# Mutating a nanobody against a Pseudonocardia DUF4873 protein

Our target is a DUF4873 domain-containing protein from Pseudonocardia.

Target sequence: MTADDEGYRGPATLVVAGETIDVEVLLDARHEPFDGRLHWSGRVRACRRLGELLGTRGGPAEIRTPGHAAVGTLSEPDPWNRFRITGTGPPPFGLDGPPPPETD

Starting nanobody, numbered sequentially like the target rather than by an antibody scheme: QVQLQESGGGLVQAGGSLRLSCAASGSVSGIILMGWYRQAPGKQRELVAHSLIGATPFYADSVKGRFTISRDNAKNTVYLQMNSLKPEDTAVYYCNAIQLLPGLVLENYWGQGTQVTVSS

Every structure and effect we discuss comes from computational prediction, not from measurement.

## L106F

L106F yields a binder predicted to grip the target far less firmly than its parent, the best design so far. Leu106, in the binder's CDR3, rests on Val71 and Gly72 of a target strand. With phenylalanine, the model cannot place the binder reliably. Perhaps a rigid ring fits poorly where leucine lies close to the strand. We keep leucine.

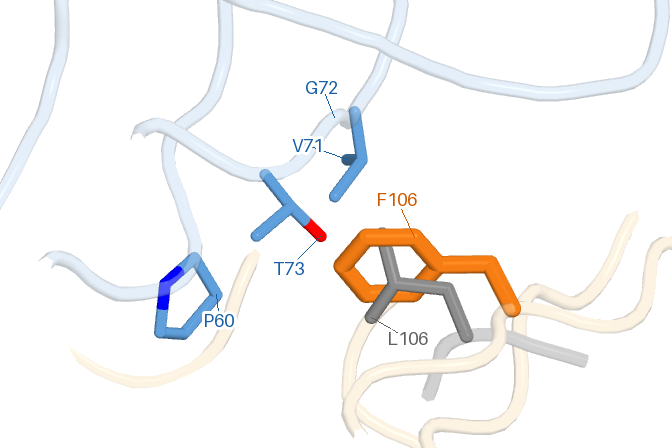
L106F near Pro60, Val71, Gly72 and Thr73, with the old side chain in gray, the new one in orange and target residues in blue. These views use one predicted model apiece and draw its polar contacts as dashes; the text follows the consensus of the predictions, so the two can differ.

## F58Y

Now to CDR2, where F58Y seems, in the prediction, to help binding. Phe58 lies against the target's Arg64, Gly67, His68 and Ala69, while tyrosine keeps only Arg64 and Ala69. Elsewhere, binder His50 trades Ala70 for closer packing on Glu62, Leu52 reaches Val71, and Asn108 hydrogen-bonds to Thr88. The gain may come from that resettling more than from the added hydroxyl. This design becomes the parent.

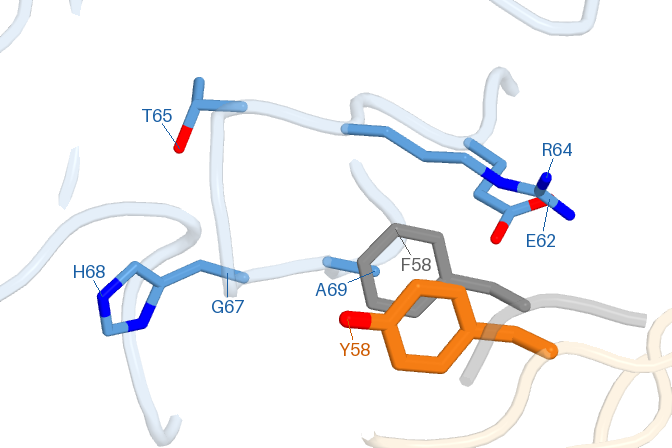
F58Y beside target Arg64, Gly67, His68 and Ala69.

## H50K, T56S and Y58F

Should we adopt H50K, T56S and Y58F together, we expect the target to be held much more weakly. In the parent's CDR2, His50 hydrogen-bonds to target Glu62, Thr56 grazes Arg64, and Tyr58 covers Arg64 and Ala69. The triple mutant has no dependable docked structure, so we cannot divide the blame. The parent stays.

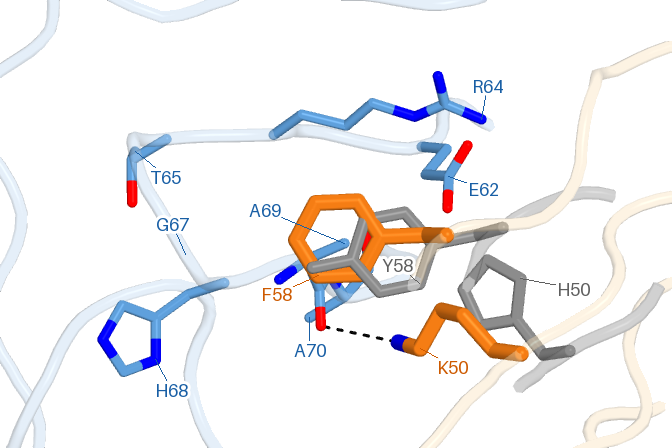
Y58F and H50K with target Glu62, Arg64, His68 and Ala69.

## H50Y

As a result of H50Y, predicted affinity decreases. Tyrosine does what the histidine does, hydrogen-bonding to target Glu62 and pressing against Glu62 and Ala69. But over in CDR3, Ile98 loses touch with Val71. Possibly the longer side chain nudges the binder off that strand, so preserving local contacts is not enough. We keep His50.

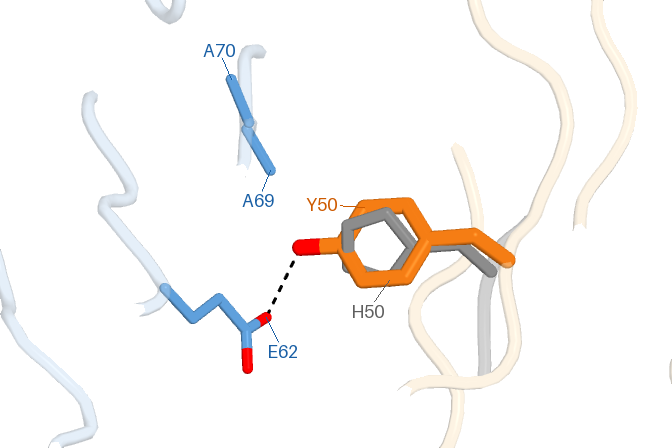
H50Y next to target Glu62, Ala69 and Ala70.

## I98W

Following I98W, the binder is expected to bind much less tightly. Ile98 in CDR3 meets the target's Val71, one compact hydrophobic side chain against another. With tryptophan, no convincing complex emerges, plausibly because the double ring needs more room than this spot offers. Isoleucine stays.

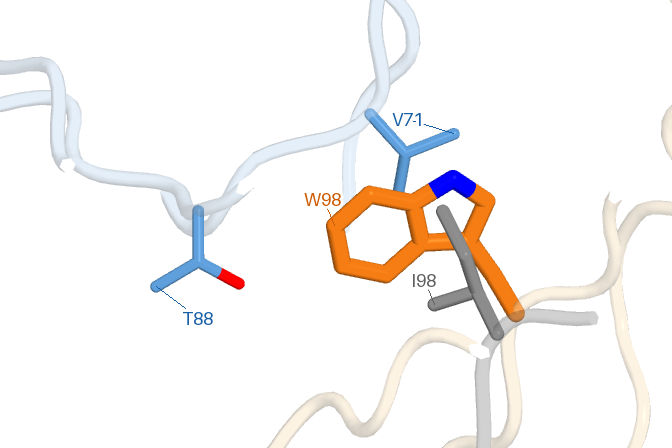
I98W with target Val71 and Thr88.

## L101G, L104G and N108D

Together, L101G, L104G and N108D give a binder with a far looser predicted grip. Within CDR3, position 101 has no lasting target contact before or after. Leu104 covers the target's Gly58, Gly59 and Thr73, with a backbone hydrogen bond to Thr73, whereas glycine only brushes Thr73. Asp108 keeps one of asparagine's hydrogen bonds to Thr88 and adds a salt bridge to Arg37.

Even with framework Gln44 gaining a hydrogen bond to the backbone of target Leu95, we reject the set. Lost packing and a floppier loop are likely costs, though neither is isolated here.

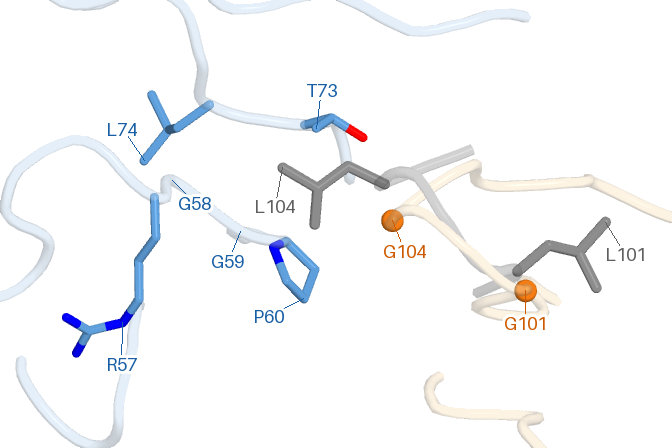
L104G and L101G near target Gly58, Gly59, Pro60 and Thr73.

## H50K

On its own, H50K looks very damaging to predicted binding. You might expect lysine to pair well with the target's negatively charged Glu62, yet the model finds no trustworthy arrangement. Histidine supplies both a hydrogen bond and a compact ring against Glu62 and Ala69, and a flexible charged chain may not reproduce that fit. This mutation could alone account for the earlier CDR2 triple's loss. His50 remains.

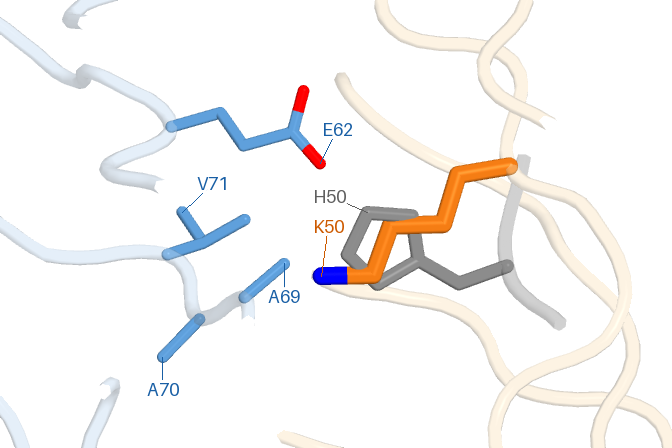
H50K with target Glu62, Ala69, Ala70 and Val71.

## L52F

If we take L52F, the model has the target held more tightly. Leu52 in CDR2 touches the target's Glu62 and Val71. Phenylalanine keeps both and adds Val15 and Ala61, while binder Ala55 also settles onto Val15. The broad ring appears to span a patch of strand residues that leucine only partly covers. Our new parent carries Phe52 and Tyr58.

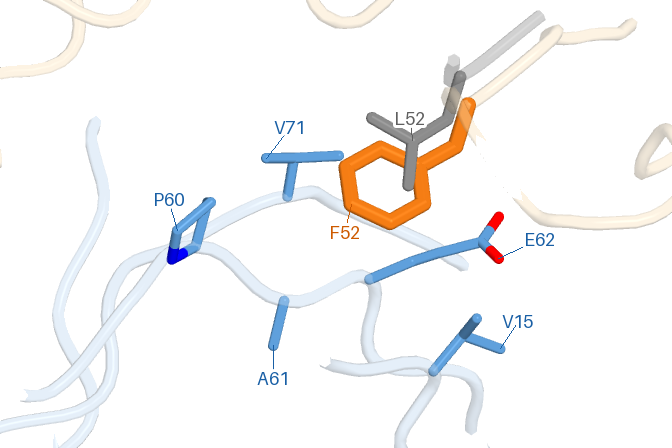
L52F against target Val15, Ala61, Glu62 and Val71.

## I32N, L100W and L104F

With I32N, L100W and L104F, computed affinity drops sharply. In CDR1, Ile32 leans on target Pro60, which asparagine hardly reaches. In CDR3, Trp100 keeps leucine's Pro60 contact and adds Val71 and Gly72, while Phe104 retains Thr73 but swaps Gly58 and Gly59 for Arg57.

Meanwhile, binder Phe52 leaves Val15 and Leu106 leaves Thr73. The new rings may displace well-seated neighbors, but the loss at position 32 could matter too. We carry none forward.

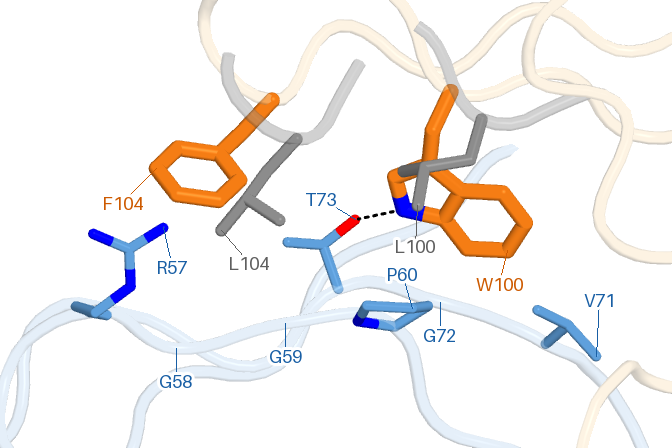
L104F and L100W among target Arg57, Gly59, Pro60, Val71 and Thr73.

## F52L, P57S and L104E

After F52L, P57S and L104E, the binder is predicted to bind far less tightly. Leucine at 52 touches only target Glu62, and binder Ala55 comes off Val15. Serine at 57 gives up proline's faint contact with Arg64. Glu104 makes a backbone hydrogen bond to Thr73 but loses leucine's packing on Gly58, Gly59 and Thr73. Undoing the favorable L52F probably explains some of this, and stripping a second hydrophobic contact may add to it. The parent stands.

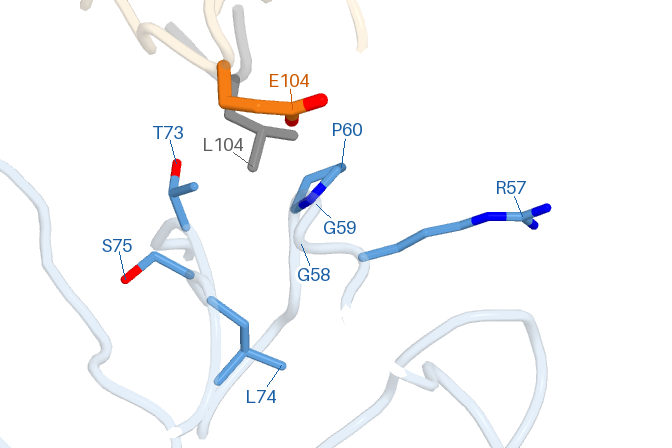
L104E near target Arg57, Gly58, Gly59 and Thr73.

## Y58K, I98P and L106I

Y58K, I98P and L106I produce a binder whose modelled grip is much weaker. In this parent, Tyr58 lies on the target's Arg64, His68 and Ala69 and hydrogen-bonds to the His68 backbone. Ile98 and Leu106 share Val71, with Leu106 extending to Gly72 and Thr73.

The mutant cannot be docked with confidence. Lysine brings positive charge near Arg64, proline constrains the backbone, and isoleucine branches earlier than leucine. Any of these could be responsible, and we adopt none.

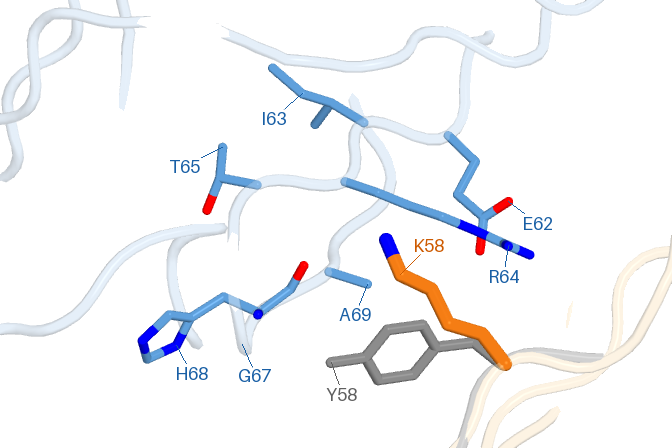
Y58K, with the variant laid onto the earlier design's pose, near target Arg64, His68 and Ala69.

## L33I

L33I, in CDR1, seems to hurt predicted binding badly. Both isomers touch target Val71, so the local contact does not explain it. Around them, however, binder Phe52 loses Val71, Leu106 loses Thr73, and Asn108 loses its hydrogen bond to the Thr88 backbone. Branching closer to the backbone may disturb how the neighboring loops sit. Leu33 stays in the parent.

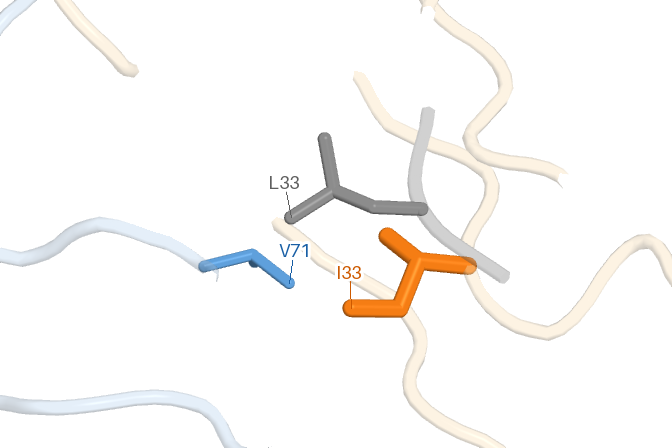
L33I beside target Val71.

## L100H

Were we to adopt L100H, the predicted hold on the target would weaken. Both side chains at this CDR3 position rest on target Pro60. Binder His50 gains Ala70, while Leu106 slips off Thr73. Proline offers a nonpolar surface, which the more polar histidine may suit less well. We keep leucine.

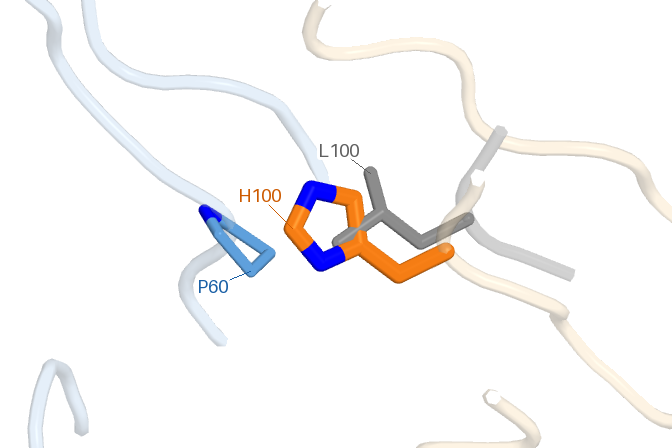
L100H against target Pro60.

## L106Y

L106Y causes a steep fall in predicted affinity. The binder's leucine runs along Val71, Gly72 and Thr73 of the target, and tyrosine leaves us with no reliable complex to inspect. As with phenylalanine, we can infer that a ring is a poor match for this stretch of strand. The parent is unchanged.

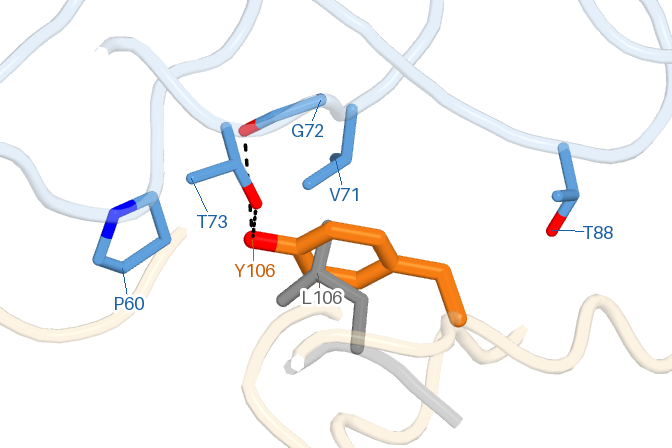
L106Y near target Val71, Gly72 and Thr73.

## L100M

Following L100M, the binder is expected to bind about as tightly as the parent. Methionine takes over leucine's contact with target Pro60, and binder Leu104 gains a backbone hydrogen bond to Thr73 as Leu106 loses that residue. Since Leu106 also loses it with His100, the difference between these designs more plausibly reflects methionine's nonpolar character. With no clear gain, we retain Leu100.

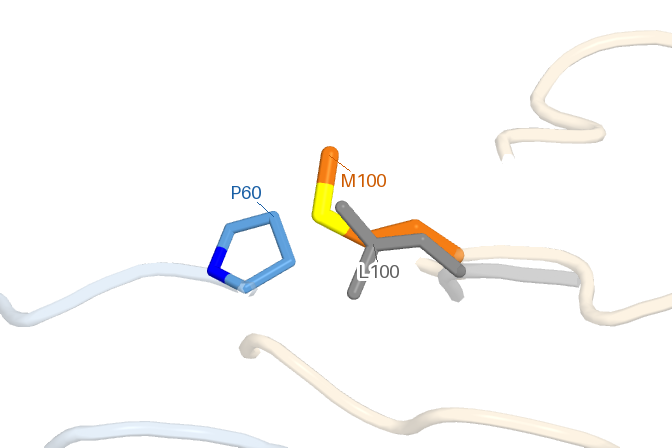
L100M against target Pro60.

## L106F with Phe52 and Tyr58

On the current parent, L106F gives a binder predicted to grip far less firmly. This time we have a structure to read. The ring keeps target Thr73 but abandons Val71 and Gly72 for Gly59 and Pro60. Binder Asn108 loses its hydrogen bond to the Thr88 backbone, and framework Trp110 lifts off Pro90. The ring apparently cannot occupy leucine's place, and the interface shifts. We keep Leu106.

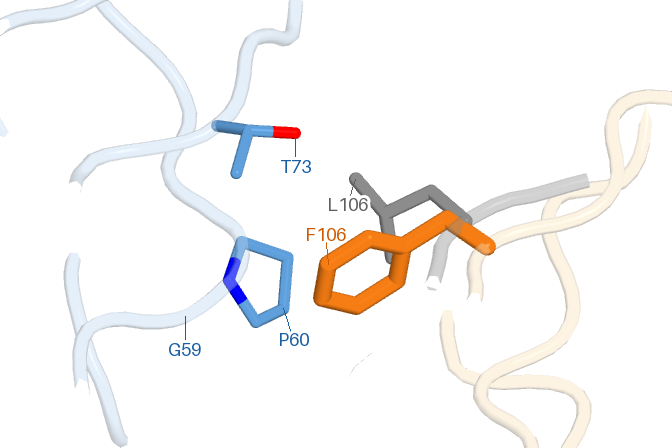
L106F, with the old binder laid onto the new pose, near target Gly59, Pro60 and Thr73.

## L33N, Y58F and V105I

The combination of L33N, Y58F and V105I appears to help predicted binding. Asn33 still touches target Val71. Phe58 gives up tyrosine's hydrogen bond to the His68 backbone but adds Gly67 to its contacts with Arg64, His68 and Ala69. Position 105 in CDR3 makes no steady target contact either way. Binder His50 picks up Ala70, and Asn108 loses its bond to the Thr88 backbone.

These small shifts offer no clear explanation, and we cannot credit one mutation, especially as tyrosine was favored at 58 earlier. All three enter the new parent.

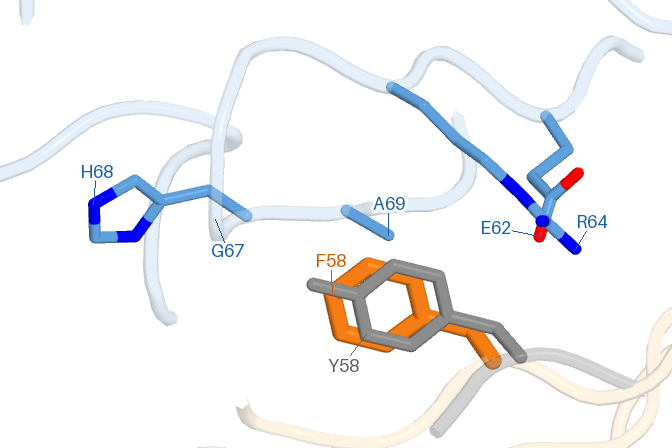
Y58F with target Arg64, Gly67, His68 and Ala69.

## N33P, F58R and L106V

Should N33P, F58R and L106V go in, we expect a far weaker hold. The parent's Asn33 and Leu106 both meet target Val71, and Phe58 covers the patch around Arg64. The mutant has no credible bound arrangement. Proline may distort CDR1, arginine may repel Arg64, and valine may be too short to reach along the strand. We cannot separate these, and the parent stays.

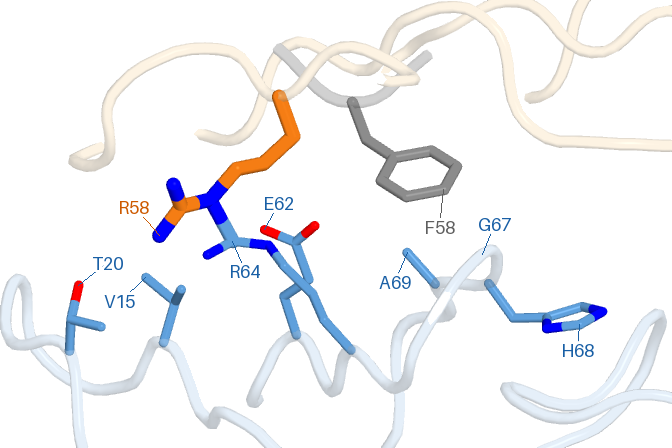
F58R near target Glu62, Arg64, His68 and Ala69.

## I53F, I98L and L104S

As a result of I53F, I98L and L104S, modelled affinity decreases. Phe53 in CDR2 loses isoleucine's light touch on target Val15, while Leu98 preserves the Val71 contact. Ser104 makes a backbone hydrogen bond to Thr73 but gives up leucine's packing on Gly58, Gly59 and Thr73. Binder Phe58 loses Gly67, and Leu106 loses Thr73. Asn108 gains hydrogen bonds to Thr88, which seemingly do not repay the lost packing. We keep the parent.

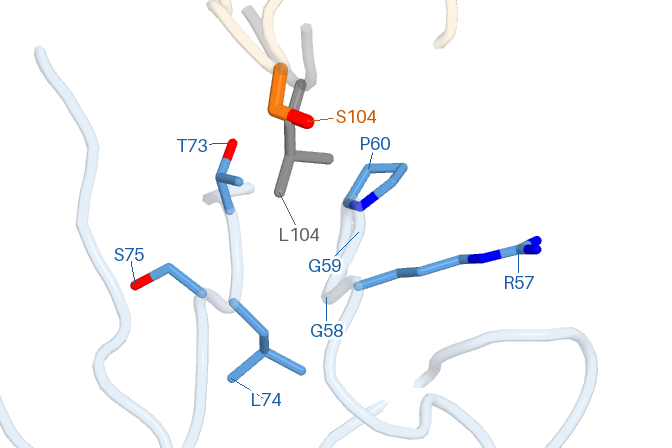
L104S near target Gly58, Gly59 and Thr73.

## What this target wants

The best design carries L33N, L52F and V105I, with position 58 back at its original phenylalanine. It is predicted to bind far more tightly than the start, through a confidently modelled interface.

Its sequence: QVQLQESGGGLVQAGGSLRLSCAASGSVSGIINMGWYRQAPGKQRELVAHSFIGATPFYADSVKGRFTISRDNAKNTVYLQMNSLKPEDTAVYYCNAIQLLPGLILENYWGQGTQVTVSS

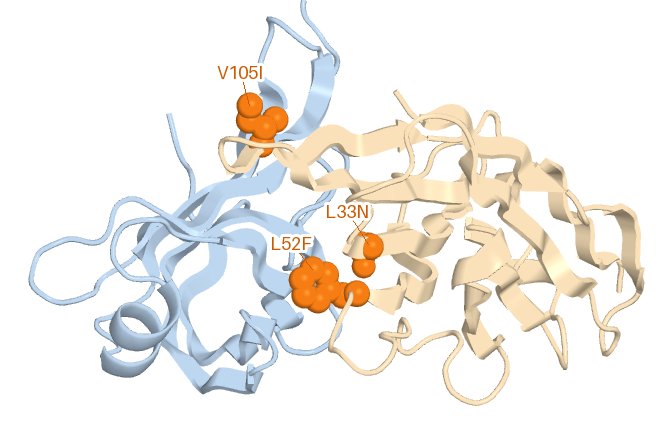
The whole final complex, with the target in pale blue, the binder in pale orange and side chains that differ from the start as orange spheres.

The predictions favor a binder that covers the target's strands with closely fitted, mostly nonpolar side chains. In CDR2, they favor histidine at 50 to hydrogen-bond with Glu62, phenylalanine at 52 to span Val15, Ala61, Glu62 and Val71, and an aromatic ring at 58 over Arg64 and Ala69.

Around target Val71, they favor the binder's Ile98 and Leu106, with Asn33 accepted as part of a combination. Target Pro60 is covered by Ile32 and by leucine or methionine at 100. Leu104 covers Gly58, Gly59 and Thr73, and every design replacing it fares worse, though always with other mutations present. Framework Tyr37 and Leu47 add contacts with the target's Pro90 and Ala69.

The predictions argue against rings at 106, tryptophan at 98, isoleucine at 33, histidine at 100, and lysine or tyrosine at 50. Positive charge at 58 is suspect, but is never tested alone. Above all, they favor keeping the existing packing intact, since an added salt bridge or hydrogen bond does not rescue the designs that give it up.